User: The target is an ester cyclase from Halobacteria.

Target sequence: MAQATPSKHKQVIERYLEAFNEQDVDALPELVTEDVLVQGLIGADGDVNGIEEYGEWWTETLSGIPDAHIELEDYFESGEKVAARWTFTGTQENDLFDIPATNRSFEITGLAIFRMEDEKIAEKRYQQDDLGMLQQLGIVEEH

Starting nanobody, numbered sequentially: DVQLQASGGGSVQAGGSLRLSCVASQNIYSLYTVGWYRQVPGSQRERVALIISGILVYAGSVEGRFTISRDNAKNSIYLQMNNLKPEDSAVYYCRAYKPEAYWGQGTQVTVSS

A model of the two together, with the target as the first chain:
């Protein structure tokens, strides 16, 4: 088959990334479980638990970086697990996580493992170049 | 509603050390950032040190001399200040952010030459 319908997991992941890129926080209930667990997010010093907390993180991030964009680079799935790699770009045009607007742009890479449950994201474990982001924003000196 | 109680200020000679503490009224695990600010009379509060995603961020004037840390089990944030200079004299405030900001009361640091 030269062209196939994306898997149900992939359709959810693609819609999830699209919702983030479109700043559509209200889409989250369709995309993540109520008790979603997210680990490794910039701005959070621990686990983000539940859709309310995760929605607050989206709101804060998208307010600080109105042009935030995630480009999917690689996608793999096996059973209930998804691995995705991306490039994250944006410009910090407003205050973000209590850091005053820098008006600087960044481009970093990230990777997450998702656990899917009933065609929603139940868990996201995240590694991203957060130090690189802060360096590109001029908040931390480069080495 | 997080309440912050700062302490540990005082008077020291240049080159001395002080350790500031800030105790939160409830757990601080889910706070986005925690940090220390300072204010000299007639100026705006300025950021001295911040923890974001486990990354320690310092004002250039204090880097290498000050160390911010947190102890989540004690709901506490610390600022170790070494090699103090007269220009470090200020009222120091701890701050926590989750999208709302919470301030501690100030603690005076005075460094004499």

Expert: Every structure here is predicted, and every verdict on binding is computed from those structures rather than measured.

User: What does A101G do? The binder's Ala101, in CDR3, has no steady target contact.

Expert: It is expected to help, and becomes the template. Gly101 makes no steady contact either, so the contacts don't explain the gain.

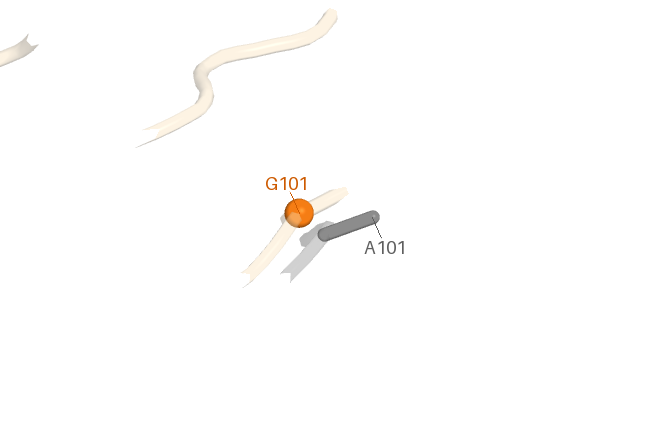
A101G, with no target residue close enough to draw; close-ups show old side chains gray, new ones orange and target residues blue. Dashes in these pictures mark polar contacts in a single prediction; the text goes by what most predictions agree on, which may be fewer bonds.

User: And Y32E? Tyr32, in CDR1, rests against the target's Gly43 and Phe97.

Expert: This variant underperforms badly in silico. No reliable binding arrangement emerges, perhaps because an aromatic ring gives way to a negative charge near the target's Glu60.

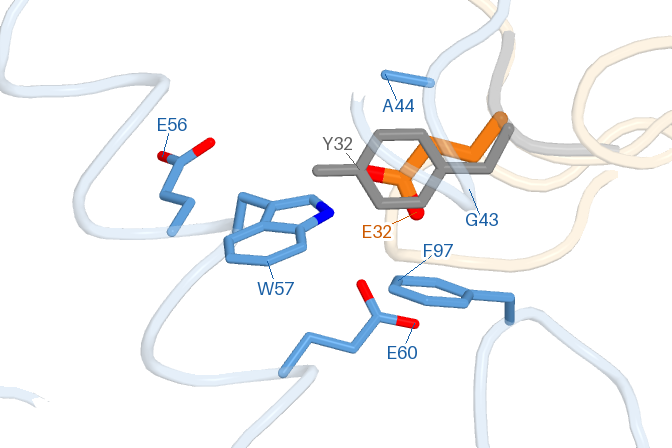
Y32E, with target Gly43, Trp57, Glu60 and Phe97.

User: What about Y32Q/Y97N? Besides Tyr32, this replaces CDR3's Tyr97, which hydrogen-bonds to target Glu60 and lies against Glu60, Phe97 and Asp98.

Expert: The pair is expected to hurt greatly. The nanobody cannot be placed with confidence. Losing both rings around target Phe97 may be responsible, but their effects can't be separated here.

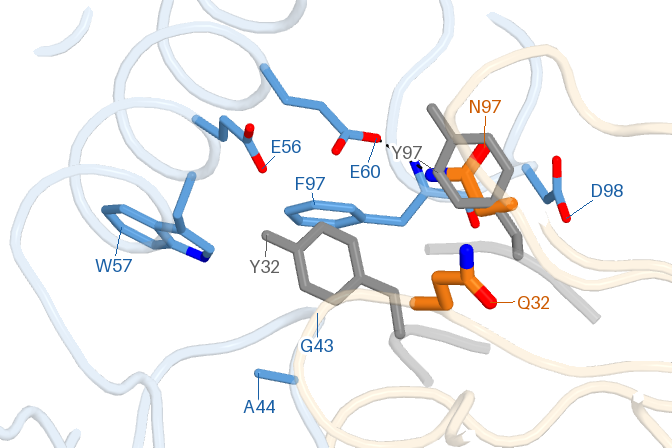
Y32Q/Y97N, with target Gly43, Glu60, Phe97 and Asp98.

User: Y32I puts a branched hydrophobic side chain where tyrosine meets target Gly43 and Phe97. How does it fare?

Expert: Far below the template in silico. Ile32 reaches both residues, but binder Leu50 loses target Ile99 and binder Ile52 loses Gly43. Hydrophobicity alone seems insufficient without tyrosine's shape.

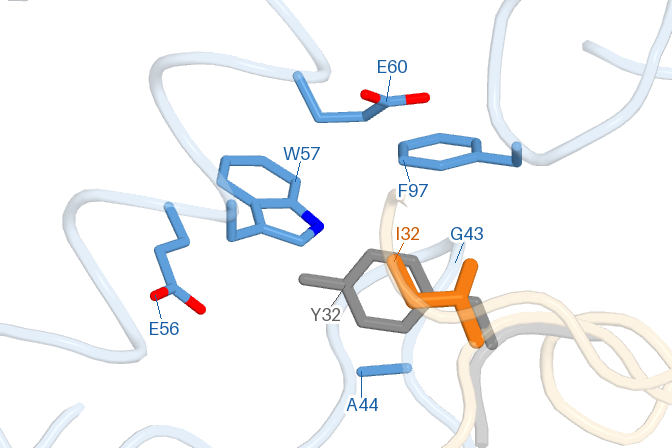
Y32I, with target Gly43 and Phe97.

User: What of K98R/P99G in CDR3? Lys98 has no steady contact, and Pro99 only grazes target Glu56 and Glu60.

Expert: Together they outperform the template in silico and are carried forward. Arg98 forms a salt bridge with Glu56, Gly99 brushes Glu60, and binder Tyr32 now packs against target Trp57 and hydrogen-bonds to its backbone. Charge pairing or a more flexible loop could contribute, but neither change is isolated.

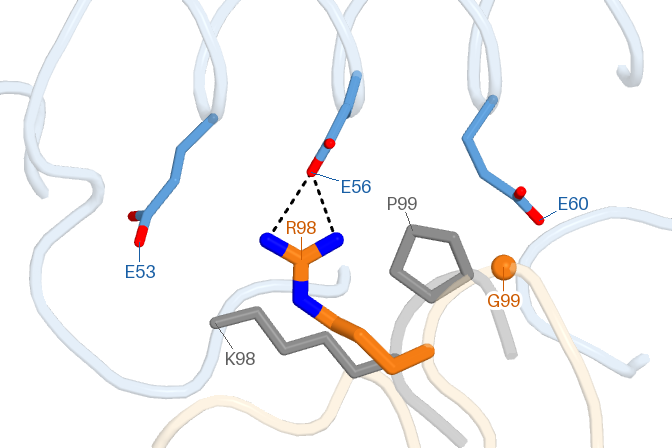
K98R/P99G, with target Glu53, Glu56 and Glu60.

User: How about Y97Q, replacing the tyrosine that touches target Glu60, Phe97 and Asp98?

Expert: Expect it to hurt considerably. Gln97 keeps the Glu60 hydrogen bond and the Asp98 contact but loses Phe97, while binder Tyr32 loses Gly43 and Trp57. The ring's packing probably supplies what a hydrogen bond alone cannot.

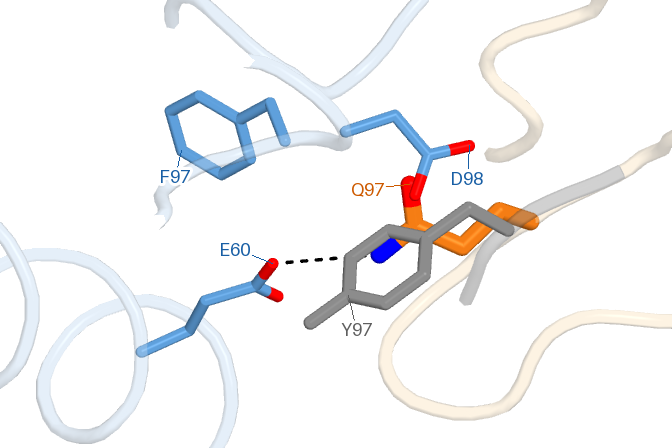
Y97Q, with target Glu60, Phe97 and Asp98.

User: And Y32R? Tyr32 now contacts target Gly43, Trp57, Glu60 and Phe97, and hydrogen-bonds to Trp57's backbone.

Expert: It underperforms by a wide margin in silico. Arg32 forms a salt bridge with Glu60 and still touches the other three, but the backbone bond goes. Binder Thr33 and Leu50 also stop packing against target Phe97 and Ile99. Charge apparently cannot substitute for the ring.

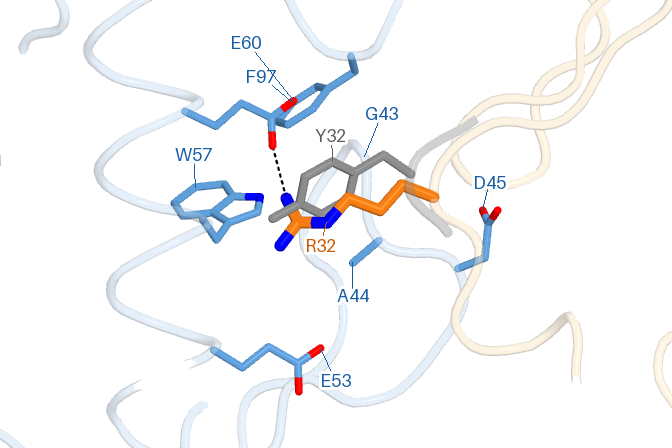
Y32R, with target Gly43, Trp57, Glu60 and Phe97.

User: What happens with Y32S/T33M? It replaces that same tyrosine and its neighbor Thr33, which sits against target Phe97 and hydrogen-bonds to its backbone.

Expert: The changes are expected to hurt severely, and no dependable complex is predicted. Losing Tyr32 might be enough, given the earlier variants, so methionine's role is unclear.

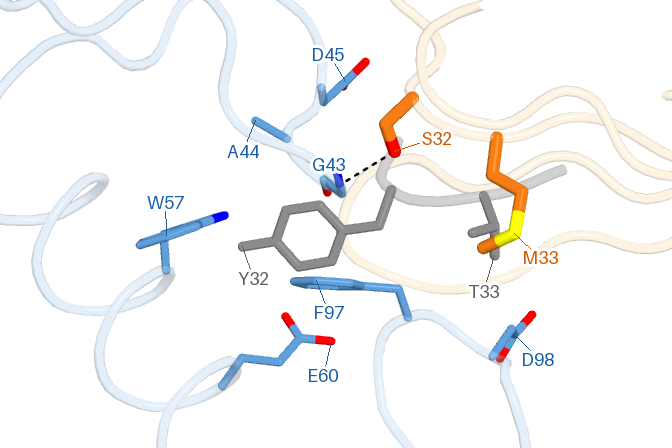
Y32S/T33M, with target Gly43, Trp57, Glu60 and Phe97.

User: And T33K alone, changing the threonine that holds target Phe97?

Expert: This one underperforms in silico. Lys33 touches Phe97 and Gly43, hydrogen-bonds to Gly43's backbone and pairs with Glu60. However, the Phe97 backbone bond disappears, and binder Tyr32 loses Gly43 and Trp57. The longer side chain seems to rearrange CDR1 at the tyrosine's expense.

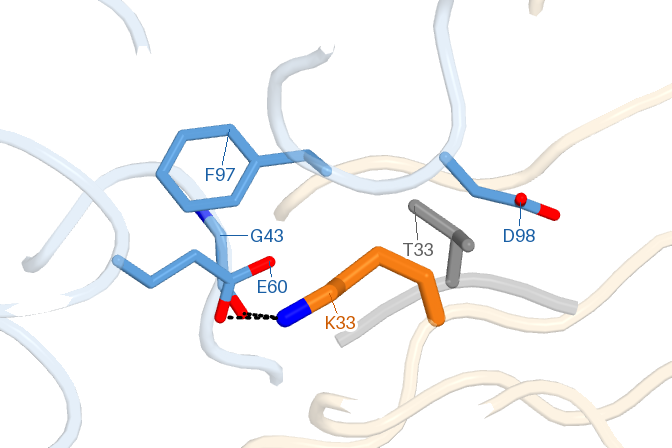
T33K, with target Gly43, Glu60 and Phe97.

User: What about L31F? Leu31, in CDR1, only skims target Gly43 and Asp45.

Expert: The change is expected to help, and joins the template. Phe31 itself just grazes Gly43. Binder Tyr29 gains contact with Asp45, while Tyr32 loses its Trp57 hydrogen bond and Ile52 loses Gly43. The benefit may be indirect, through the loop's shape.

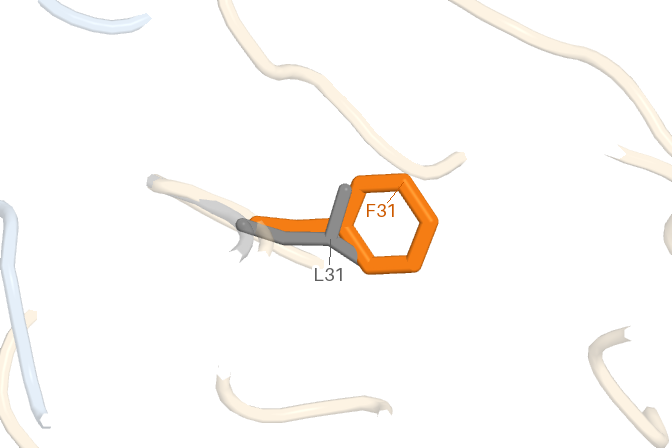
L31F, with no target residue close enough to draw.

User: T33Y puts a ring where threonine packs and hydrogen-bonds with target Phe97. What is predicted?

Expert: It underperforms heavily in silico. Tyr33 keeps both interactions and reaches target Ile99, but binder Leu50 loses Ile99, Ile52 loses Phe97 and Tyr32 loses Glu60. As with lysine, a larger residue appears to displace its neighbors.

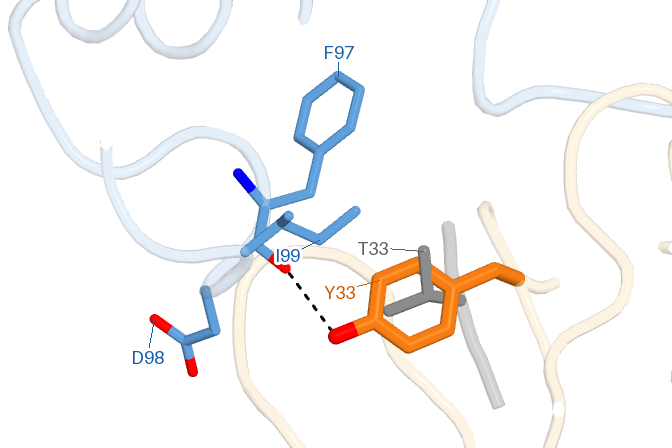
T33Y, with target Phe97, Asp98 and Ile99.

User: How does Y32R fare on this template, where Tyr32 still lies against target Gly43, Trp57, Glu60 and Phe97?

Expert: Again it is expected to hurt greatly. Arg32 pairs with Glu60 and touches the other three. With no Trp57 hydrogen bond to lose this time, the flat ring's fit looks the likelier explanation.

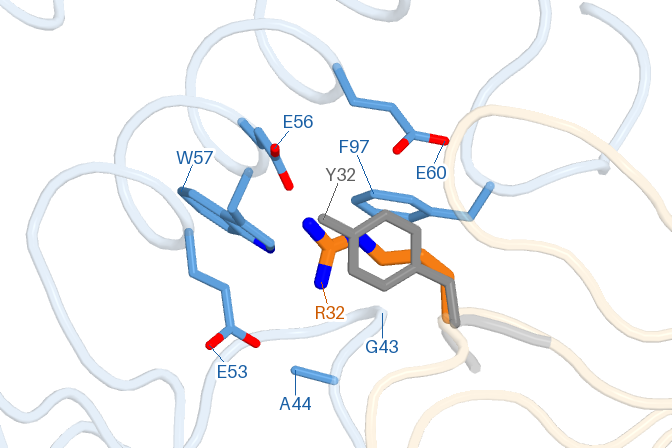
Y32R, with target Glu56, Trp57, Glu60 and Phe97.

User: And Y97K? Tyr97 still hydrogen-bonds to target Glu60 and rests on Glu60, Phe97 and Asp98.

Expert: In silico, it falls far short of the template. Lys97 forms a salt bridge with Glu60 but gives up the packing. Like glutamine, it misses target Phe97, suggesting that this contact matters.

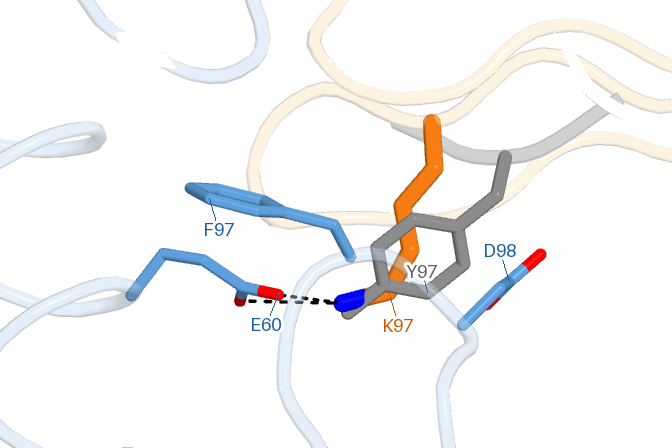
Y97K, with target Glu60, Phe97 and Asp98.

User: What does R95H do? Arg95, in CDR3, lies against target Asp98 and forms a salt bridge with it.

Expert: It is expected to hurt. Shorter and mostly uncharged, His95 scarcely reaches Asp98, and binder Thr33 and Leu50 lose their packing on target Phe97 and Ile99. The salt bridge probably helps hold that target loop close.

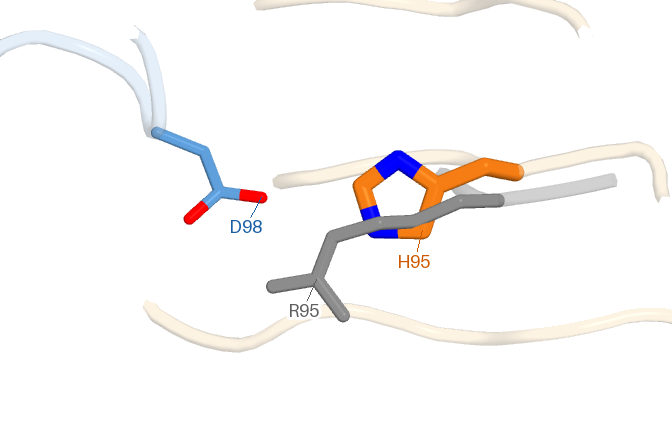
R95H, with target Asp98.

User: And S53N? Ser53, in CDR2, hydrogen-bonds to the backbone of target Gly43.

Expert: The variant underperforms in silico. Asn53 touches target Ile42 and hydrogen-bonds to Asp130, but loses the Gly43 bond, which may be worth more than both.

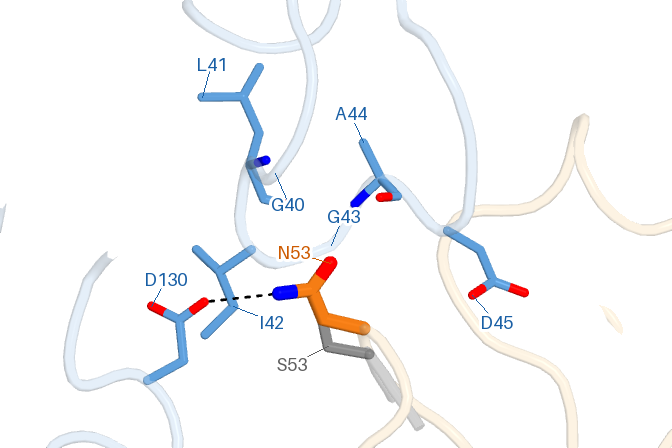
S53N, with target Ile42, Gly43 and Asp130.

User: Which design is best overall?

Expert: The template carrying L31F/K98R/P99G/A101G. It far outperforms the start in silico, and its interface is confidently predicted.

Its sequence: DVQLQASGGGSVQAGGSLRLSCVASQNIYSFYTVGWYRQVPGSQRERVALIISGILVYAGSVEGRFTISRDNAKNSIYLQMNNLKPEDSAVYYCRAYRGEGYWGQGTQVTVSS

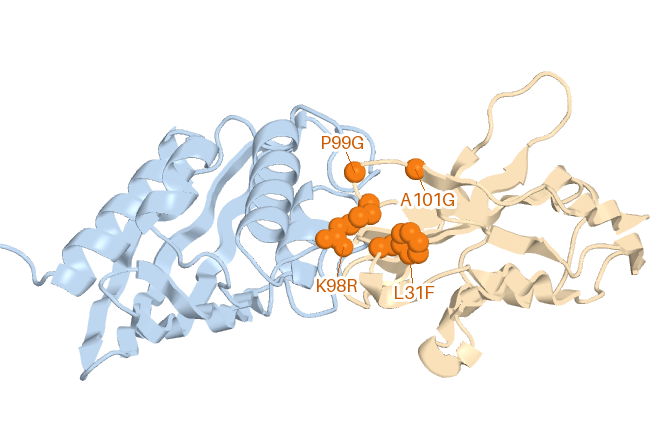
The final complex, with the target pale blue, the binder pale orange and side chains that differ from the start as orange spheres.

User: What does this target want from a binder?

Expert: The predictions favor tyrosines at binder positions 32 and 97, both against target Phe97 and Glu60. They also favor small polar residues that bond to the target's backbone, Thr33 to Phe97 and Ser53 to Gly43, and a long, positive Arg95 for target Asp98.

Hydrophobic binder residues Leu50, Ile52, Ile55 and Val57 cover target Ile99, Phe97, Leu131/Leu134 and Ile139, respectively. Binder Arg70 pairs with Asp45, and Tyr37 hydrogen-bonds to Asp98. None of these six is varied, so their preferences are untested.

The predicted gains come from peripheral positions in CDR1 and CDR3. The predictions argue against enlarging binder residues 33 or 53, removing Arg95's charge, or trading either central tyrosine for a polar, aliphatic or charged side chain, even one that gains a salt bridge.